Substitutions in a minibinder against a death-on-curing family toxin

An arginine stood out from the modelled binding site, a positively charged side chain on a helix beside a broad, mostly hydrophobic surface. It belonged to the target, a type II toxin-antitoxin system death-on-curing family toxin from a Gemmatimonadota bacterium. All structures here were predicted, and every verdict on binding was computed from them rather than measured.

Target sequence: MLGVRDADALEAVLVRARQKWHYDADADLAGLAAAYGFGLATAHPFNDGNKRIALLTMAVFLGLNGKALDATEPELVQVITALAAGSLKEPQLAAWVRDHMVRLSL

Starting binder, 71 residues: SFEKMEKLVIAAIKKAYKIIENGGEDEDVNEVLDKKLNNPDDDGDDDEFLEKLRKIFEKILKEVLKVAEEL

The arginine was the target's Arg52, and it met the second of the binder's three helices. The first helix ran from the target's Trp21 to its Phe46 and Ile53, and the third from its Glu73 to its Leu64. Each mutant was compared with the incumbent, the best design up to that point. Substitutions always refer to the binder.

M5Q+V9Y+I56W+F57L was predicted to be very harmful. Binder Met5 had lain against the target's Phe61 and Leu64, Val9 against its Tyr36, Ile56 against its Leu56, and Phe57 against its Ala59, Val60 and Leu104. The mutant could not be placed reliably. Added polarity or bulk may have spoiled this hydrophobic fit, but no single substitution could be blamed.

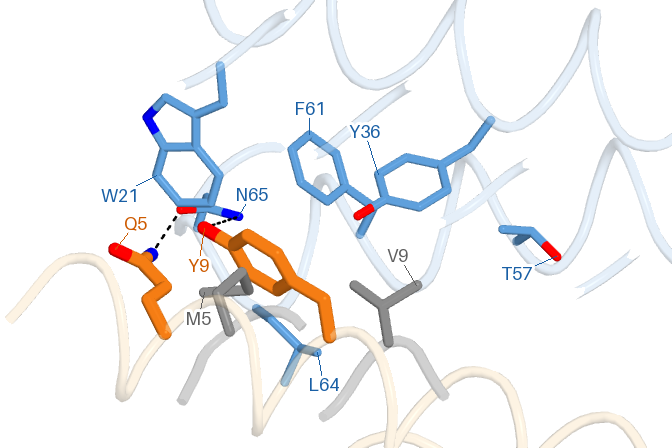
V9Y and M5Q near target Tyr36, Phe61 and Leu64, with old side chains gray, new ones orange and target residues blue. The close-ups each come from a single predicted structure, whose polar contacts are dashed; the text follows the consensus of the predictions, so the two can differ.

With L33K+F49V, predicted affinity decreased sharply. Binder Leu33 had rested on the target's Arg52, whereas the lysine, of like charge to the arginine, found no lasting partner. The smaller Val49 touched Arg52 instead of the Glu73, Leu76 and Val77 that phenylalanine had covered. Binder Asp34 also lost its salt bridge to Arg52.

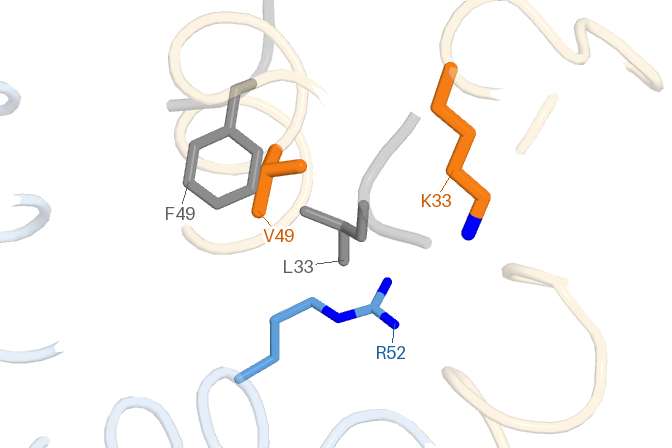
F49V and L33K beside target Arg52, with the old binder superposed on the new pose.

E6W+I13N+A16W+L50E was far less likely to bind, by the model, and gave no dependable pose. Binder Glu6 had paired with the target's Arg18, Ile13 had sat among its Leu40, Phe46 and Thr57, Ala16 against its Leu56, and Leu50 against its Glu73. A broken salt bridge, a polar group in a hydrophobic patch, crowding and charge repulsion were all plausible causes.

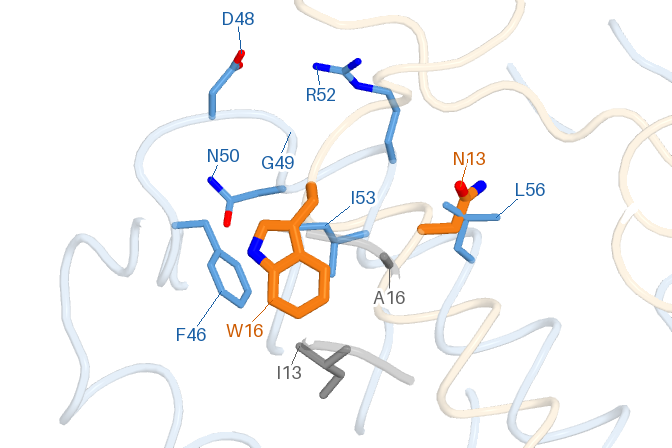
A16W and I13N near target Phe46, Ile53 and Leu56, with the mutant superposed on the incumbent's pose.

D34E+F49H brought a large decrease in predicted affinity, and the model settled on no arrangement. Glutamate kept the charge that binder Asp34 had offered the target's Arg52, but at a longer reach. Histidine kept a ring at position 49, though a more polar one, perhaps less suited to the target's Leu76 and Val77.

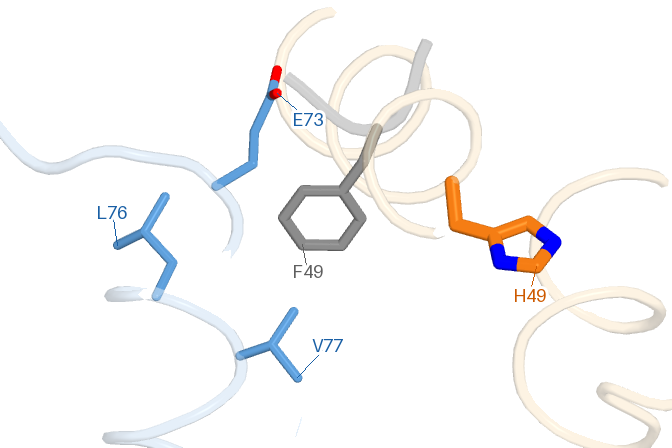
F49H with target Glu73, Leu76 and Val77.

L50R+I60A was predicted to be strongly harmful, leaving the binding mode unresolved. Arginine might have paired with the target's Glu73, which binder Leu50 had touched, but no benefit emerged. Alanine removed most of the side chain that binder Ile60 had pressed against the target's Leu56 and Val60, possibly leaving a cavity.

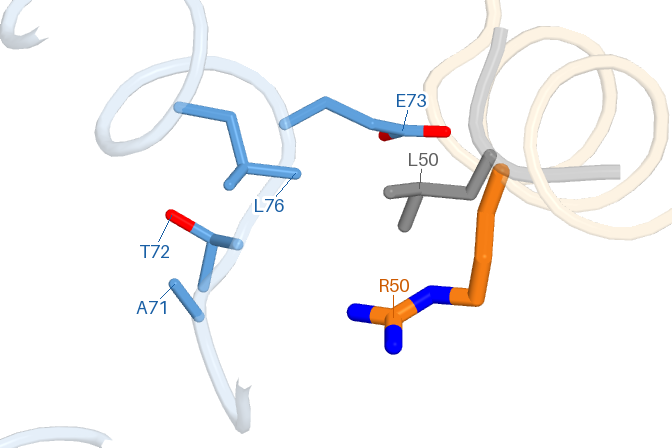
L50R near target Glu73 and Leu76.

Predicted affinity fell steeply for V9F+Y17I, which had no trustworthy pose. Binder Tyr17 had contacted the target's Leu2, Gly3, Phe46 and Ile53 and hydrogen-bonded to the Gly3 backbone. Isoleucine offered neither the ring nor the hydroxyl, while phenylalanine at position 9 again put bulk beside the target's Tyr36.

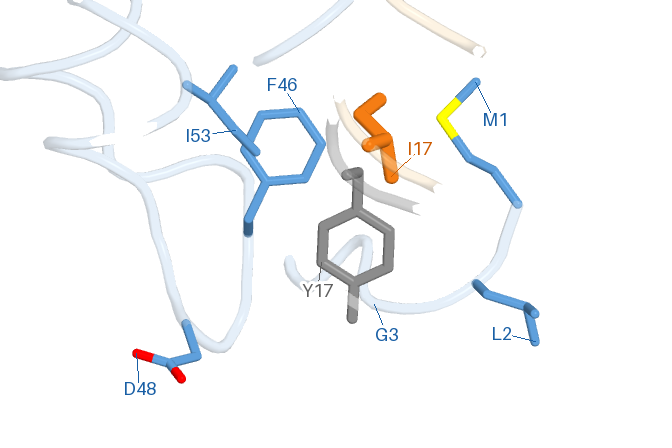
Y17I among target Leu2, Gly3, Phe46 and Ile53.

V29D+N30V was predicted to be helpful and replaced the starting design as the incumbent. Position 29 stayed clear of the target, and position 30 only grazed its Arg52 before and after. Binder Leu53 gained contact with the target's Leu56, while binder Ile20 lost the target's Gly49. These small shifts did not clearly explain the gain.

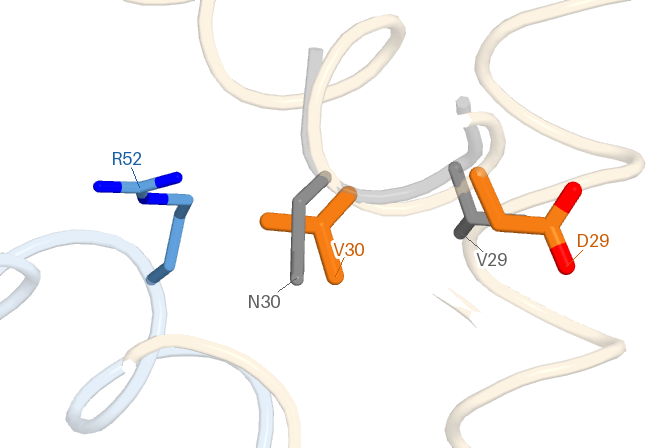
N30V and V29D near target Arg52.

A16Q+L61P was less likely to bind, by the model. Binder Gln16 still touched the target's Leu56, but Pro61 met its Ala68 where leucine had met its Leu64. The pose shifted, separating binder Phe2 from the target's His22, Ile13 from its Leu40, and Tyr17 from its Gly3. Proline lacks the amide hydrogen a helix needs and may have distorted the third helix.

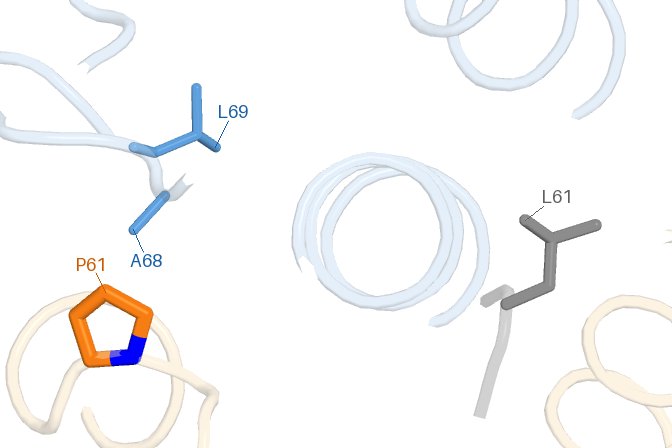
L61P near target Ala68 and Leu69, with the old binder superposed on the new pose.

For V30E+K36A, predicted affinity decreased greatly. Binder Glu30 formed a new salt bridge with the target's Arg52, but Ala36 merely brushed the Glu73 with which lysine had paired. Binder Leu50 also left the target's Glu73, and Leu53 left its Leu56. A new ion pair was thus no guarantee of a better prediction.

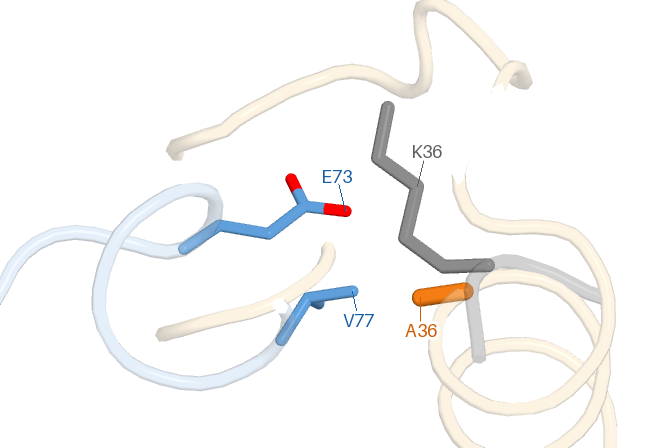
K36A beside target Glu73 and Val77.

D46E+I60W was predicted to be very harmful and yielded no credible complex. Binder Asp46, in a loop, had lain close to the like-charged target Glu73, and glutamate retained that charge. Tryptophan may have been too large for the place Ile60 had filled against the target's Leu56 and Val60, just as alanine may have been too small.

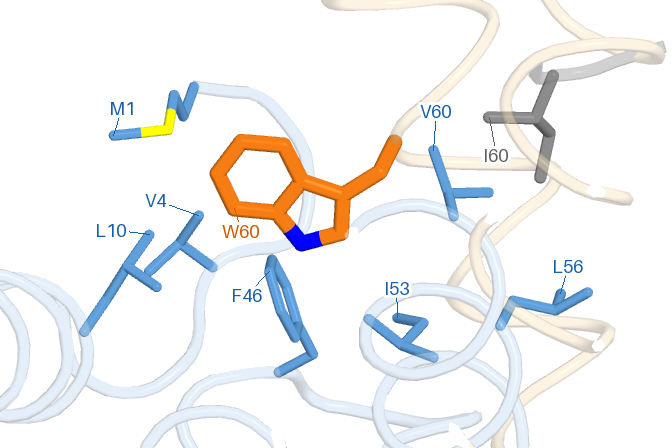
I60W near target Leu56 and Val60, with the mutant superposed on the incumbent's pose.

By the model, V9L+E21S was much less likely to bind. Binder Leu9 reached beyond the target's Tyr36 to its Thr57, Val60 and Phe61, while position 21 remained off the interface. However, binder Ile13 lost the target's Leu40, Ala16 its Leu56, and Ile60 its Val60. The larger side chain may have propped its neighbours away, a reading consistent with the tyrosine and phenylalanine mutants.

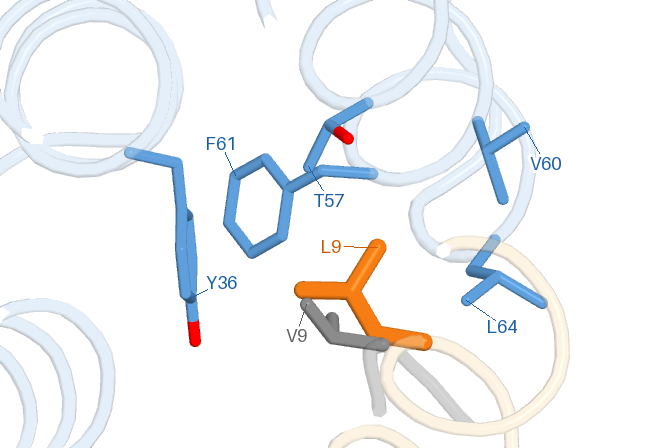
V9L among target Tyr36, Thr57, Val60 and Phe61.

F2Y+L37D caused a large drop in predicted affinity. Binder Tyr2 kept the target's Arg18 and Trp21 and hydrogen-bonded to the Arg18 backbone, but lost its His22. Binder Leu37 had lain against the target's Arg52 and Val77, with a backbone hydrogen bond to its Lys51. Aspartate held none of these, and binder Lys36 parted from the target's Glu73. Despite the positive charges nearby, position 37 seemed to need a hydrophobic side chain.

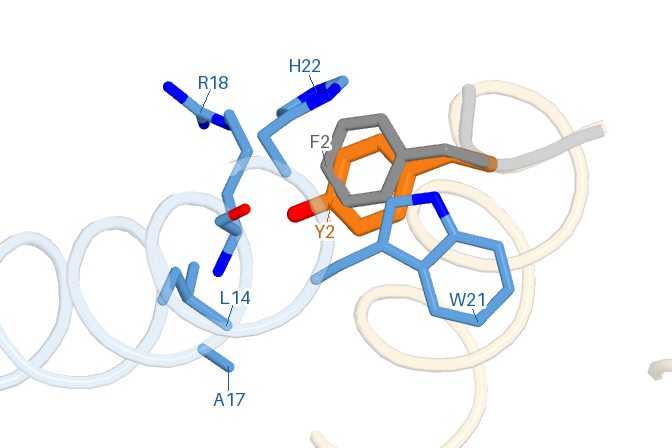
F2Y beside target Arg18, Trp21 and His22.

Y17L+D34N+E58I+I60A was predicted to be severely harmful, with no reliable placement. Leucine could not reproduce the hydrogen bonds from binder Tyr17 to the backbone of the target's Leu2 and Gly3. Asn34 lacked the charge to pair with the target's Arg52, and Ala60 again offered little to its Leu56 and Val60. Binder Glu58 had made no persistent contact.

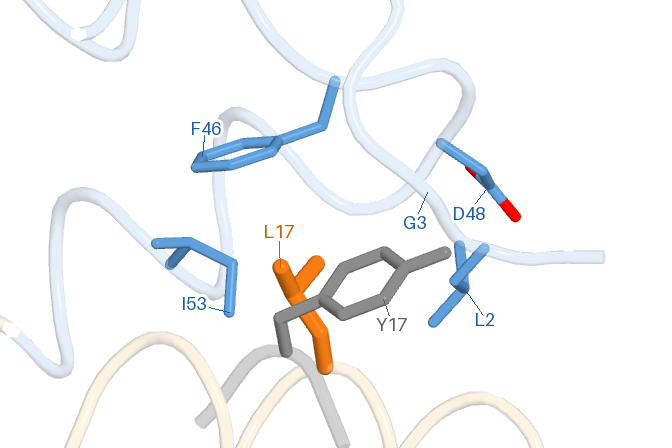
Y17L among target Leu2, Gly3, Phe46 and Ile53.

Predicted affinity increased with G23P+I56L, which became the incumbent. Binder position 23 lay in a loop away from the target, where proline may have limited flexibility. The binder's new Leu56 touched the target's Leu56 more lightly than isoleucine had, yet binder Leu37 gained the target's Ile80 and Phe57 its Gly63. The helices may have seated better, though neither substitution was tested alone.

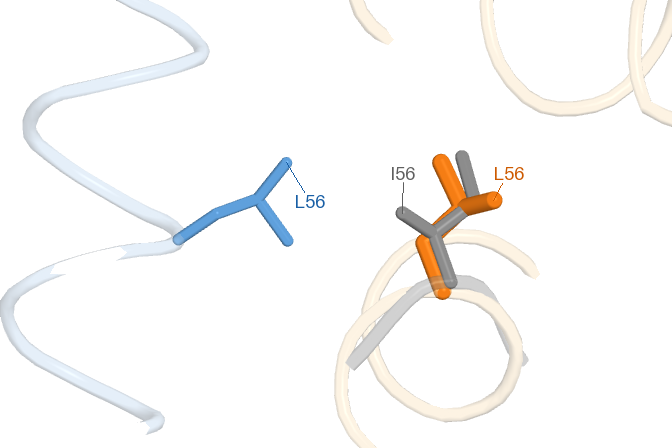
Binder I56L opposite target Leu56.

M5R+F49H was far less likely to bind, by the model, and its pose was uncertain. Arginine put a charge where binder Met5 had met the target's Phe61 and Leu64. Histidine again replaced the phenylalanine over the target's Leu76 and Val77. Both substitutions made hydrophobic contacts more polar, a probable cost.

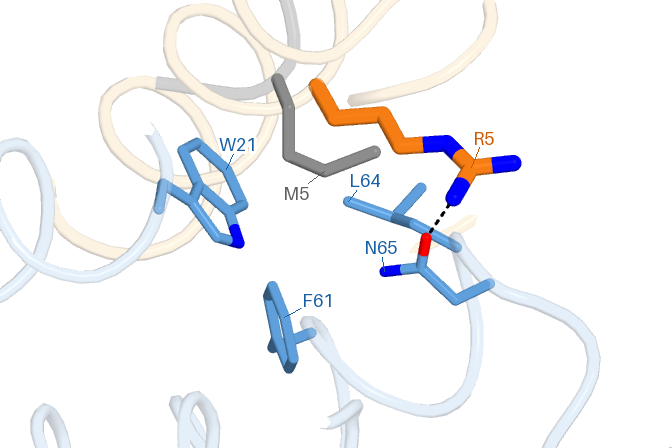
M5R near target Trp21, Phe61 and Leu64.

F2I+L50M was predicted to be harmless, with no clear gain, so the incumbent stayed. Binder Ile2 kept the target's Trp21 and His22 but lost its Arg18, against which binder Glu6 now rested. Met50 kept the target's Glu73 and added its Leu76, while binder Pro40 lost the target's Val77. Both positions appeared to accept another nonpolar side chain.

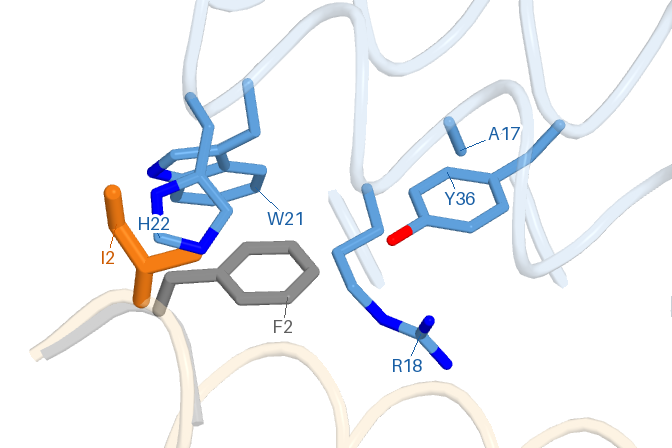
F2I near target Arg18, Trp21 and His22.

K35R+D42E+D47G+L53T was more likely to bind, by the model, and took over as the incumbent. Binder positions 35 and 42 stayed off the target. Gly47 formed a backbone hydrogen bond to the target's Glu73, perhaps helped by added flexibility and the removal of a negative charge. Binder Thr53 kept the target's Leu55 but gave up its Leu56. Binder Pro40 moved from the target's Val77 to its Thr81, and Asp45 reached its Pro74, near the like-charged Glu73. The salt bridge from binder Lys36 to Glu73 disappeared, so it was evidently dispensable here. The credit could not be divided among the substitutions.

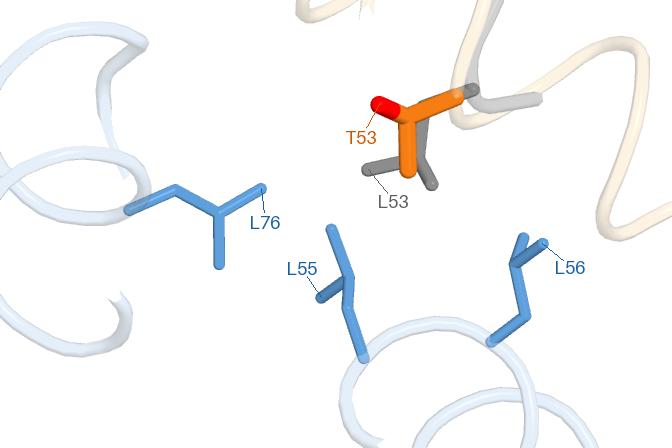
L53T near target Leu55, Leu56 and Leu76.

The best design overall carried G23P+V29D+N30V+K35R+D42E+D47G+L53T+I56L. Its interface was confidently modelled, and its predicted affinity was far above that of the start.

Final binder: SFEKMEKLVIAAIKKAYKIIENPGEDEDDVEVLDRKLNNPDEDGDDGEFLEKTRKLFEKILKEVLKVAEEL

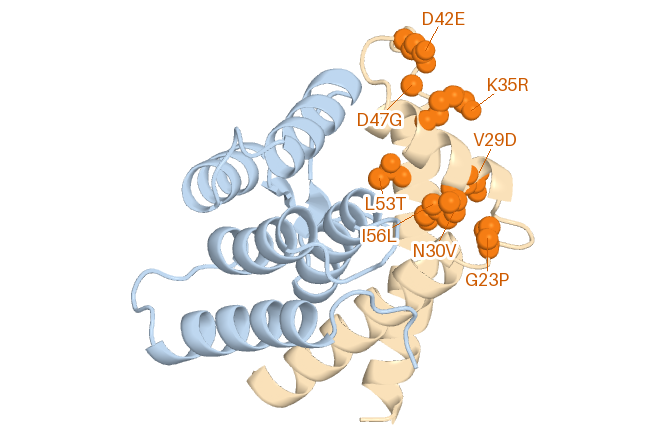
The whole final complex, with the target pale blue, the binder pale orange and side chains that differ from the start as orange spheres.

The predictions favored a closely fitted hydrophobic face, although grouped substitutions left each position's role an inference. On the first helix, that meant a nonpolar residue at position 2 by the target's Trp21, Met5 on its Phe61 and Leu64, compact Val9 and Ala16, and Ile13 on its Leu40 and Phe46. Tyr17 supplied both a ring and a hydrogen bond to the target's Gly3 backbone. On the third helix, they favored Phe49 over the target's Leu76 and Val77, a nonpolar residue at 50, Phe57 by its Val60, medium aliphatic side chains at 56 and 60, and Leu61 on its Leu64.

The target's Arg52 was best served by binder Leu33 and Leu37 alongside it and Asp34 as its charge partner, while its Glu73 took hydrogen bonds from the backbone of binder residues 47 to 50. The predictions disfavored charged or polar replacements at the main hydrophobic contacts, larger residues at 9 and 16, much larger or smaller ones at 60, and proline within the third helix. The gains came from changes at the margins and in loops that left the central hydrophobic contacts largely intact.